# Nanobody design review: a Gammaproteobacteria calcium-binding protein

Target, a calcium-binding protein from Gammaproteobacteria (possibly a single domain of it): MLTQFQIKKLTKIFNCYDFDNSGFLEKYDFTRRSERRYEIAGWDPNSAQAKELESLNMQHWEAFSHYADSNSDGKITLKEWLAVFDSQISGKPVAFDSFPLHLQHFFEAILKSLDADGSGDYSYFEYAQLLKNFGTYDDATVKSLFDKMDINGDGEFSLDEMKHAFAEFYMSDDLNAPGNLVFGPLE

Starting nanobody, numbered sequentially along the chain: QVQLQESGGGLVQAGGSLRLSCAASAAVSSVYYVGWYRQAPGKERAAAAAAIGGDPINAADSVKGRFTISRDNAKNTVYLQMNSLKPEDTAVYYCAARWDRRSGKYYWGQGTQVTVSS

Modelled complex:
Amino acid sequence: MLTQFQIKKLTKIFNCYDFDNSGFLEKYDFTRRSERRYEIAGWDPNSAQAKELESLNMQHWEAFSHYADSNSDGKITLKEWLAVFDSQISGKPVAFDSFPLHLQHFFEAILKSLDADGSGDYSYFEYAQLLKNFGTYDDATVKSLFDKMDINGDGEFSLDEMKHAFAEFYMSDDLNAPGNLVFGPLE
Amino acid sequence: QVQLQESGGGLVQAGGSLRLSCAASAAVSSVYYVGWYRQAPGKERAAAAAAIGGDPINAADSVKGRFTISRDNAKNTVYLQMNSLKPEDTAVYYCAARWDRRSGKYYWGQGTQVTVSS
């Protein structure tokens, strides 16, 4: 059973996907995120990296709609969105490996797309690029969020730190978990 | 069917400026995404500057503060202002645009050569 805090966080992601405020998620809400992602990254849309991201977003839509779109009308309501997460992550340990494989693969692809130099570490610049997919935030806000999540204070995130922050966002009921802010302020 | 046509390329000395133009056959006031891409010899094509809904979203570190994207809706033209040019900016420059928020259909120009001599 999802808590009210978990519902609040998951509703933020639903609203980020629902760019036209229709109240439903449809296939092109997912494909538009691919286009936005590689447009922000500056990739050629015909590049191998862009095509890989498109494929993974389409797999993500297909997996989600398989579980959520009970009447097969190509639309996922907020209630259906929350029900899928309640069934798939509720009661599991707060860890990246607790995600179903389709989400693990999708999140790994997102993180790969943000790693501009292939180092496996994420700078302030790369984190700022991630946040552009979730809202408009001033530089002071982005810096504050980055500093709160940079646990070892070295000015970069590791891949494992980002994966854990994603797990905290989706799964944690702890109001003080640093990952609660990985996709920007909650309100 | 949208057509894009670049112009304004050429030879320029290092430290100089150029403005590239991209004339469109459809209204640029309704364009969703505009990107200026460049491809240097032996390198992959990548965006130097881009905008979504008129708001800049990309400035590669190598061009940060030197390149500015803009548009003139009355002339159906998008611009790339390039200042403080360096030999490393030598490339073929392409404009690319997408009008439909719900499809991945990109329209491309044929490219214009920019050569920056030392």
């Amino acid at each position: 059973m999802l808590t009210q805090f978990q519902i609040k966080k998951l509703t933020k992601i639903f609203n980020c996907y629902d760019f036209d405020n229709s109240g439903f998620l449809e296939k092109y809400d997912f494909t538009r995120r691919s286009e936005r992602r590689y447009e922000i990254a500056g990739w050629d849309p015909n590049s191998a990296q862009a095509k890989e991201l498109e494929s993974l977003n389409m797999q993500h839509w297909e997996a989600f709609s398989h579980y959520a779109d009970s009447n097969s009308d190509g639309k996922i309501t907020l209630k259906e969105w929350l029900a899928v997460f309640d069934s798939q992550i509720s009661g599991k340990p707060v860890a990246f490996d607790s995600f179903p494989l389709h989400l693990q693969h999708f999140f790994e692809a997102i993180l790969k797309s943000l790693d501009a130099d292939g180092s496996g570490d994420y700078s302030y610049f790369e984190y700022a690029q991630l946040l552009k997919n979730f809202g408009t935030y001033d530089d002071a806000t982005v810096k504050s969020l980055f500093d709160k999540m940079d646990i070892n204070g070295d000015g970069e995130f590791s891949l494992d730190e980002m994966k854990h922050a994603f797990a905290e966002f989706y799964m944690s009921d702890d109001l003080n978990a640093p990952g609660n802010l990985v996709f920007g302020p909650l309100e | 069917q949208v057509q894009l046509q670049e112009s304004g390329g050429g030879l320029v000395q290092a430290g100089g400026s150029l403005r590239l133009s991209c004339a469109a056959s459809a209204a640029v006031s309704s364009v969703y995404y505009v990107g200026w891409y460049r491809q240097a010899p032996g390198k992959e094509r990548a965006a130097a500057a881009a905008a979504i809904g008129g708001d800049p979203i990309n400035a590669a570190d190598s061009v940060k503060g030197r390149f500015t994207i803009s548009r003139d809706n009355a002339k159906n033209t998008v611009y790339l202002q390039m200042n403080s040019l360096k030999p490393e900016d030598t490339a073929v420059y392409y404009c690319a645009a997408r009008w439909d928020r719900r499809s991945g259909k990109y329209y491309w120009g044929q490219g214009t050569q920019v050569t920056v001599s030392s």

All structures and mutation effects described here are computed predictions, not measurements.

## 1. Y33K

Binder Y33, in CDR1, packs against target E39. Variant Y33K gives a large loss in predicted affinity. The complex cannot be modelled with confidence, so the lysine has no contacts to assess. A positive charge might seem suited to a glutamate, but it apparently cannot replace the ring's packing.

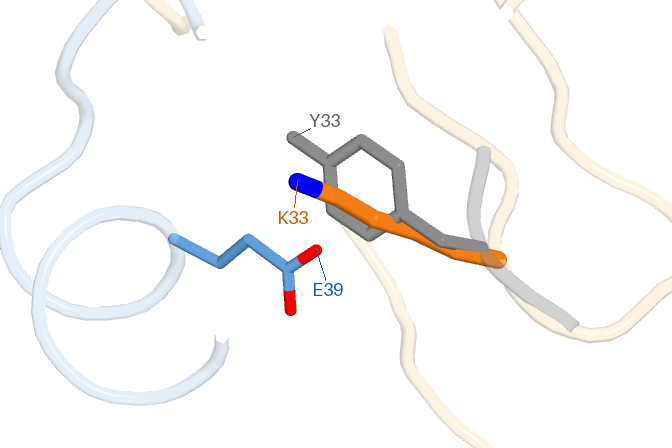
Y33K beside target E39, with the old side chain gray, the new one orange and target residues blue. Each close-up shows one of several predicted models, with close polar atoms joined by dashes; some don't hold up in repeat predictions, and the text doesn't count them.

## 2. R98S

Binder R98, in CDR3, forms salt bridges with target E35 and E39 and also packs on E35. With R98S, predicted affinity is far lower than the baseline's, and no reliable pose emerges. Serine likely lacks both the reach and the charge to span these glutamates, which lie one helical turn apart.

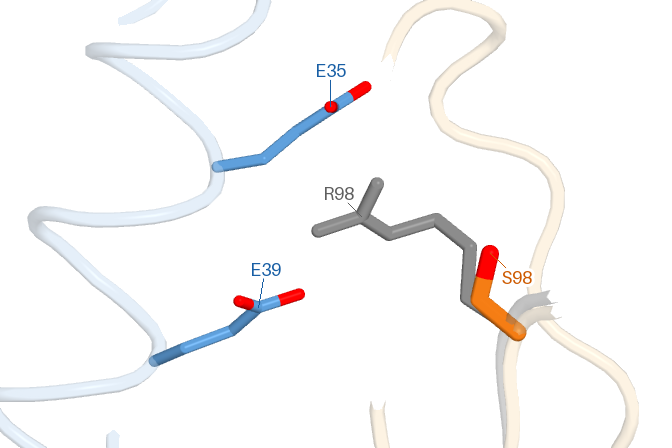
R98S overlaid on the baseline pose, with target E35 and E39.

## 3. I57V and Y106R

Binder I57, in CDR2, rests on target E39 and I40. Binder Y106, in CDR3, lies against target Y38, E39 and P45 and hydrogen-bonds to E39. Placed in the baseline, I57V and Y106R shift predicted binding sharply for the worse, leaving the pose uncertain. Valine trims a hydrophobic contact and arginine replaces an aromatic ring, so either could be responsible.

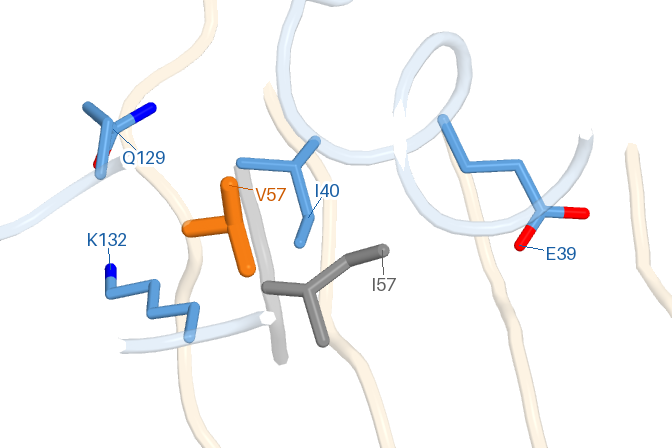
I57V with target E39, I40, Q129 and K132.

## 4. D55Q and G104S

Binder D55, in CDR2, has no consistent target contact, while G104, in CDR3, hydrogen-bonds to target E35 through its backbone. The predicted outcome of D55Q and G104S for target engagement is an improvement, and both enter the baseline.

Q55 still makes no regular contact, and S104 hydrogen-bonds to E35 through its side chain. Around target R32, binder Y32 gains packing and R98 replaces R101 as the nearby positive charge. The serine hydroxyl is a plausible contributor, but so is removing a negative charge near an acidic target, and the two mutations are not separated.

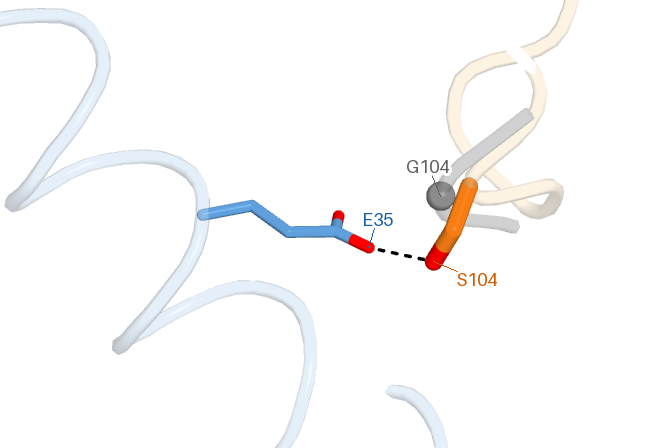
G104S with target E35.

## 5. I52F

Binder I52, in CDR2, only grazes target R32 and E39. The effect of I52F on predicted binding is positive, and it joins the baseline. F52 packs against target R36, E39 and I40, although binder Y106 loses its contact with target Y38. The ring probably covers a patch that isoleucine underfills, formed by I40 and the aliphatic stems of the two charged residues.

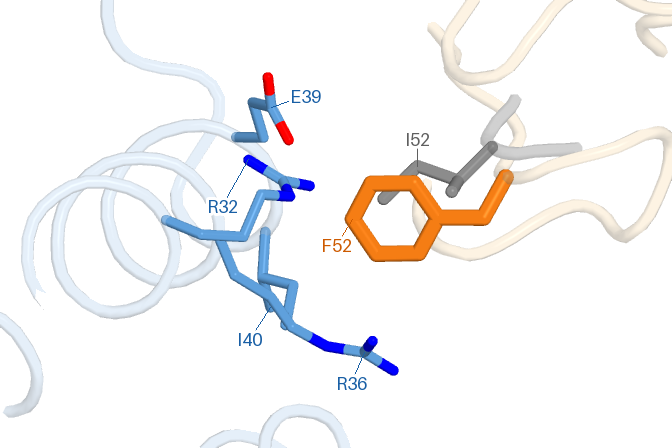
I52F with target R32, R36, E39 and I40.

## 6. F52Y

Binder F52 now sits on target R36, E39 and I40. Variant F52Y gives rough parity in predicted affinity, so F52 stays. Tyrosine keeps the packing on R36 and E39 and adds a hydrogen bond to E39. It loses the I40 contact, and binder R102 loses its salt bridge to target D20. The shared aromatic ring seems to matter more than the hydroxyl.

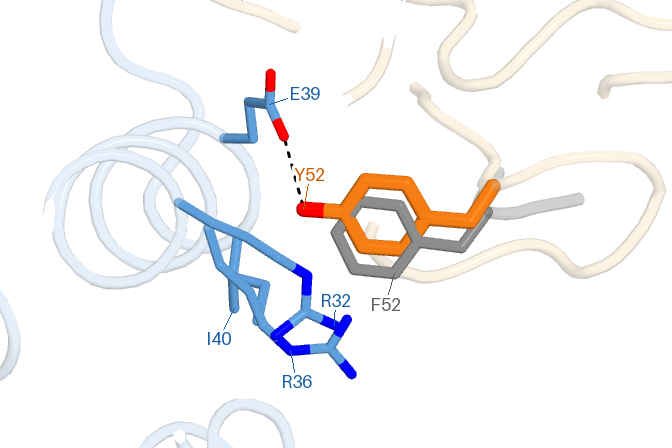
F52Y with target R32, R36, E39 and I40.

## 7. Y32N

Binder Y32, in CDR1, packs on target R32 and hydrogen-bonds to it. With Y32N, predicted affinity is similar to the baseline's, and the mutation is not kept. Asparagine hardly reaches R32, which suggests that the tyrosine's contacts contribute little.

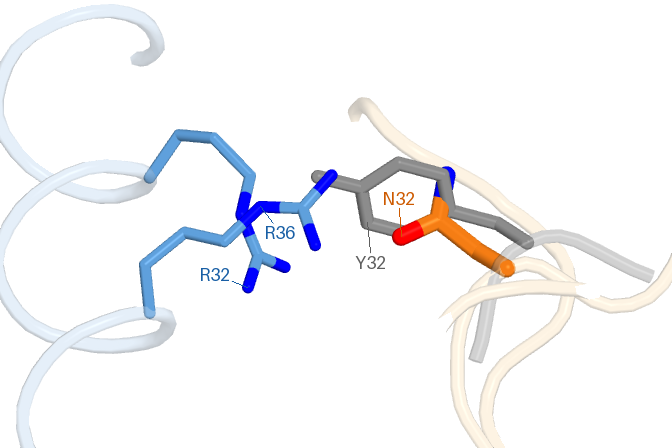
Y32N with target R32 and R36.

## 8. S104R

Binder S104 hydrogen-bonds to target E35. Placed in the baseline, S104R leaves predicted binding about where it was, and serine is retained. Arginine gives up the E35 bond and reaches other target residues: it hydrogen-bonds to Y38 and the P45 backbone, packs on P45 and E54, and forms a salt bridge with E54. The cost of desolvating and ordering a long, charged side chain may offset these gains.

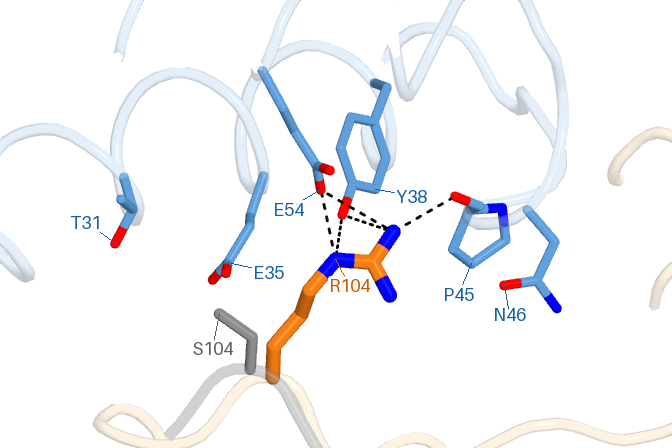
S104R with target E35, Y38, P45 and E54.

## 9. R98N

Binder R98 still bridges target E35 and E39, while lying close to the like-charged target R32. The predicted outcome of R98N for engagement is a large loss, with no dependable pose. Asparagine, like serine, is short and neutral. The two salt bridges appear to be worth far more than any relief from repulsion by R32.

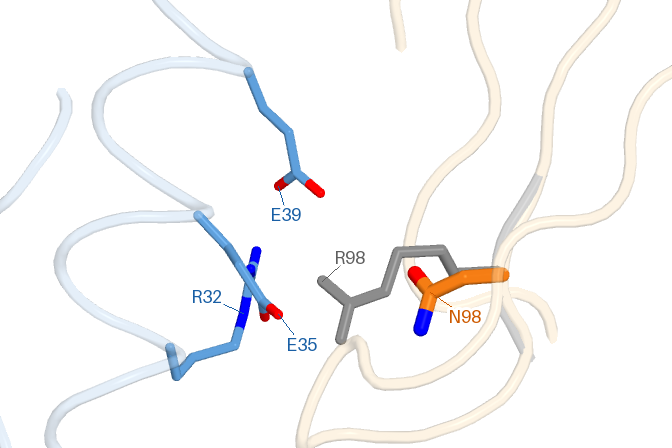
R98N overlaid on the baseline pose, with target R32, E35 and E39.

## 10. F52H and R98Y

Binder F52 covers target R36, E39 and I40, and binder R98 pairs with E35 and E39. The joint effect of F52H and R98Y on predicted binding is strongly negative, and the nanobody cannot be placed with confidence. Losing R98 could be enough, given the single mutations there, so this variant says little about histidine at 52.

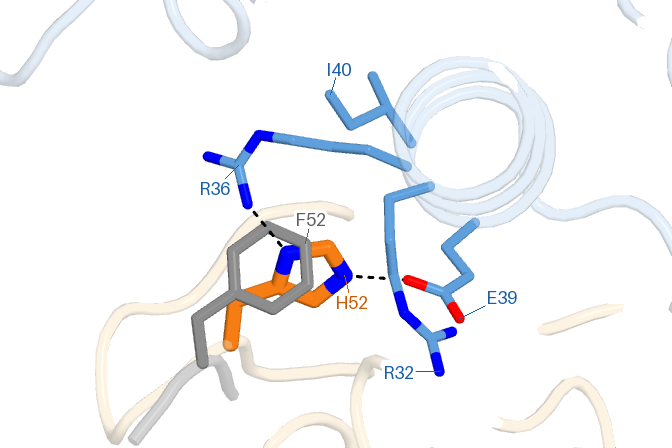
F52H with target R32, R36, E39 and I40.

## 11. R101L

Binder R101, in CDR3, packs against target F19. Variant R101L gives a gain in predicted affinity and becomes the baseline. Leucine keeps the F19 contact and also packs on target R32. Elsewhere, binder R45 gains packing on target D44, and binder Y32 loses its contacts with R32. A neutral, hydrophobic side chain probably suits a site between a phenyl ring and an arginine better than another positive charge does.

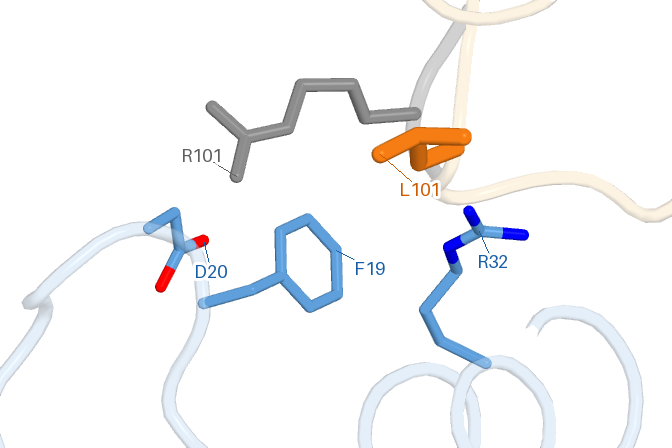
R101L with target F19, D20 and R32.

## 12. Y33N

Binder Y33 continues to pack on target E39. With Y33N, predicted affinity falls far below the baseline's, and the pose is unresolved. A small amide serves no better than lysine, again pointing to a need for the ring.

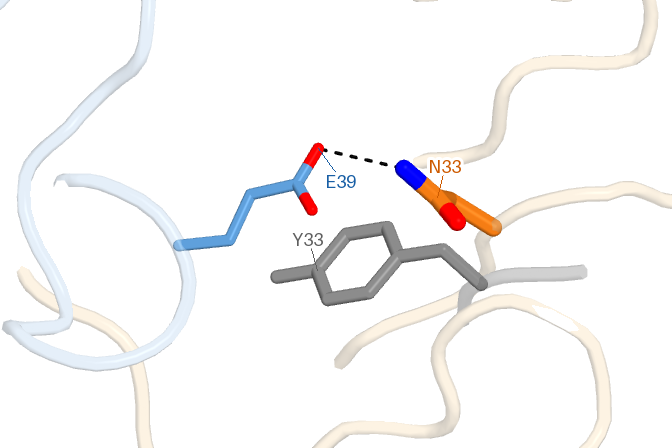
Y33N with target E39.

## 13. F52G

Binder F52 lies across target R36, E39 and I40. Placed in the baseline, F52G shifts predicted binding very unfavorably. Glycine makes no lasting target contact. Binder L101 gains packing and a backbone hydrogen bond with target Y28, but these do not compensate. The likely cause is the uncovered patch, perhaps compounded by a more flexible CDR2.

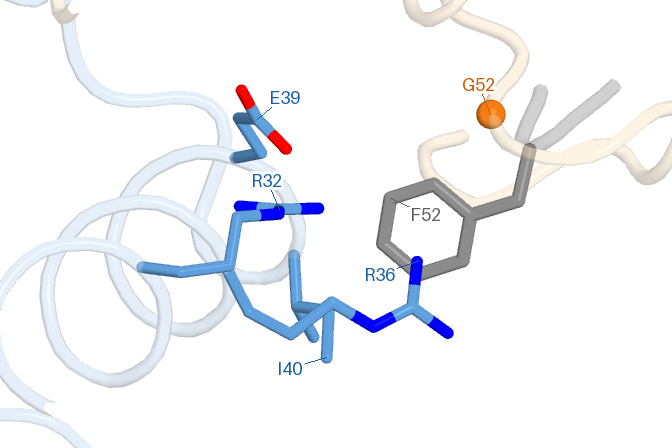
F52G with target R32, R36, E39 and I40.

## 14. L101I and Y106M

Binder L101 packs on target F19 and R32. Binder Y106 packs on target E39 and P45 and hydrogen-bonds to E39. The predicted outcome of L101I and Y106M for engagement is a loss, so neither is kept.

I101 retains both of leucine's contacts, whereas M106 only brushes E39 and P45. Binder Y37 loses its packing on target D44, while binder Y32 gains contact with target R32, and binder R98 with target E35 and Y38. Y106M is the likelier cause because it gives up both packing and a hydrogen bond, though it is not tested alone.

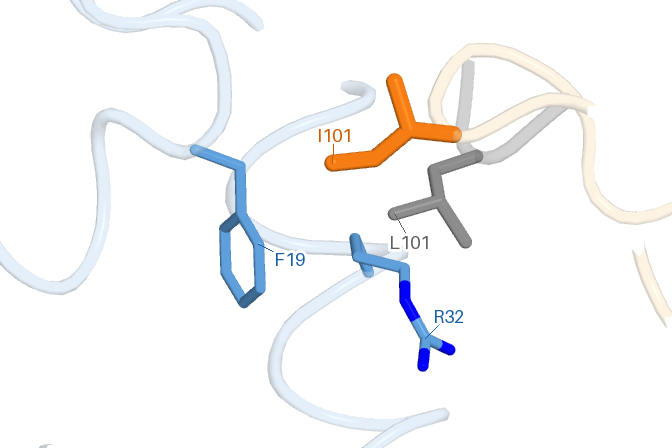
L101I with target F19 and R32.

## 15. F52R

In the baseline, binder F52 contacts target R36, E39 and I40. The effect of F52R on predicted binding is negative, and F52 stays. Arginine packs only on R36, bringing two positive charges together. Binder I57 gains contact with target E39, and binder Y106 with target Y38, but repulsion and lost coverage probably outweigh both. The residual packing may explain why arginine costs less than glycine.

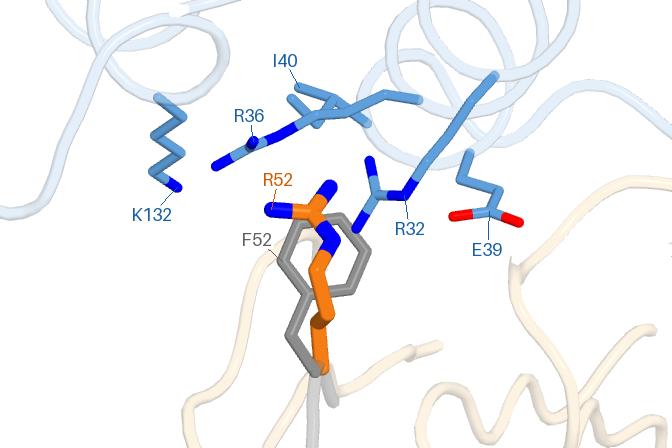
F52R with target R36, E39 and I40.

## 16. Y106K

Binder Y106 hydrogen-bonds to target E39 and packs on E39 and P45. Variant Y106K gives a large loss in predicted affinity, with no trustworthy pose. This single mutation isolates the position and agrees with the paired variants carrying arginine or methionine. Flexible chains apparently cannot reproduce a flat ring against proline combined with a hydroxyl for E39.

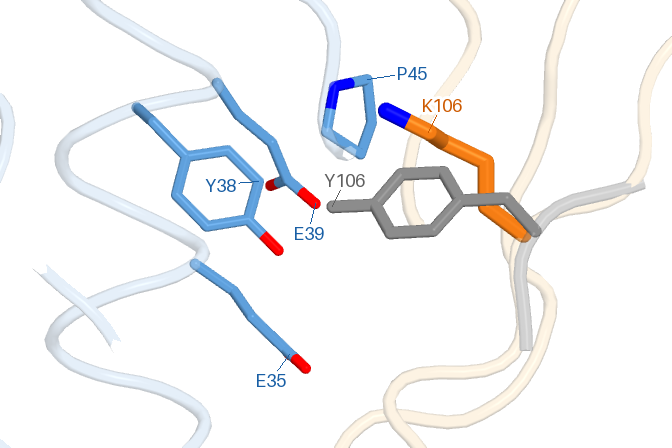
Y106K overlaid on the baseline pose, with target E35, Y38, E39 and P45.

## 17. F52Y

Binder F52 packs on target R36, E39 and I40, and F52Y is now tried in a baseline that carries L101. Predicted affinity is similar to the baseline's, so F52 remains. This time tyrosine keeps all three packing contacts and adds the hydrogen bond to E39. The contacts do not explain why that brings no gain, but the two rings again look interchangeable.

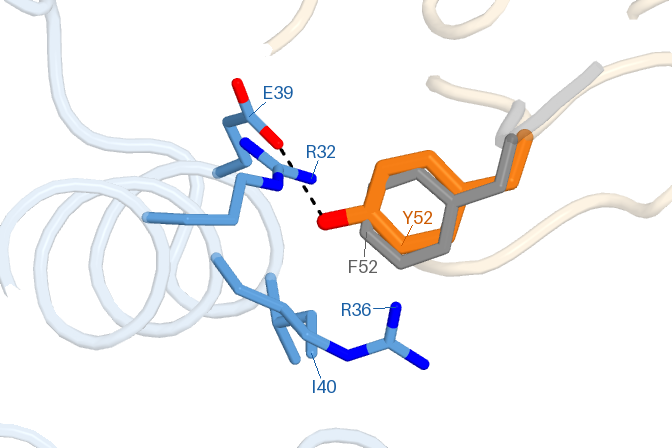
F52Y with target R32, R36, E39 and I40.

## 18. Y33T

Binder Y33 rests against target E39. Placed in the baseline, Y33T shifts predicted binding steeply downward and is not kept. Threonine both packs on E39 and hydrogen-bonds to it, and binder L101 gains contact with target Y28. However, binder F52 loses its packing on E39, and framework residues Y37 and R45 lose theirs on target D44. Together with the lysine and asparagine results, this suggests that the bulk of Y33 supports the surrounding interface.

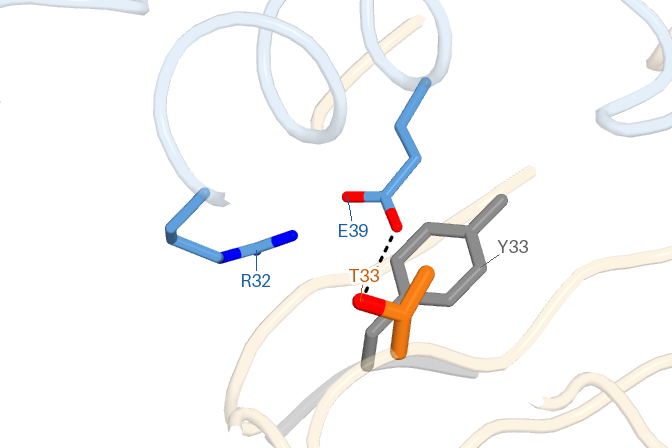
Y33T with target R32 and E39.

## The resulting design and what the target favors

The best design carries I52F, D55Q, R101L and G104S. It is predicted to bind far better than the starting nanobody, with a confidently modelled interface.

Final sequence: QVQLQESGGGLVQAGGSLRLSCAASAAVSSVYYVGWYRQAPGKERAAAAAAFGGQPINAADSVKGRFTISRDNAKNTVYLQMNSLKPEDTAVYYCAARWDLRSSKYYWGQGTQVTVSS

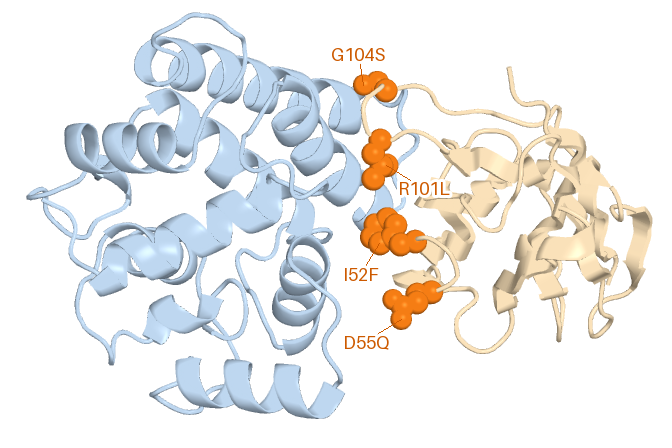
The final complex, with the target pale blue, the binder pale orange and side chains that differ from the start shown as orange spheres.

The predictions favor an interface centered on the target helix bearing E35, R36, E39 and I40. Binder R98 supplies a long, positive side chain for E35 and E39, and three aromatic rings surround E39: Y33, Y106, and either F or Y at 52. Leucine is favored over arginine at binder position 101, against target F19 and R32. Binder positions 32 and 104 are more permissive, accepting Y or N and S or R respectively.

Other contacts appear in the final model but are never mutated on their own. Binder I57 and N58 meet target I40, and binder R102 engages target D20 and Y28. Framework residues Y37, R45, A47 and W108 hold the target loop from G42 to P45.

The predictions argue against short, neutral residues at 98, the loss of a ring at 33, 52 or 106, and a positive charge at 52 beside target R36. Although E39 is acidic, lysine does not substitute for the tyrosines around it, and extra hydrogen bonds or salt bridges do not by themselves improve predicted binding.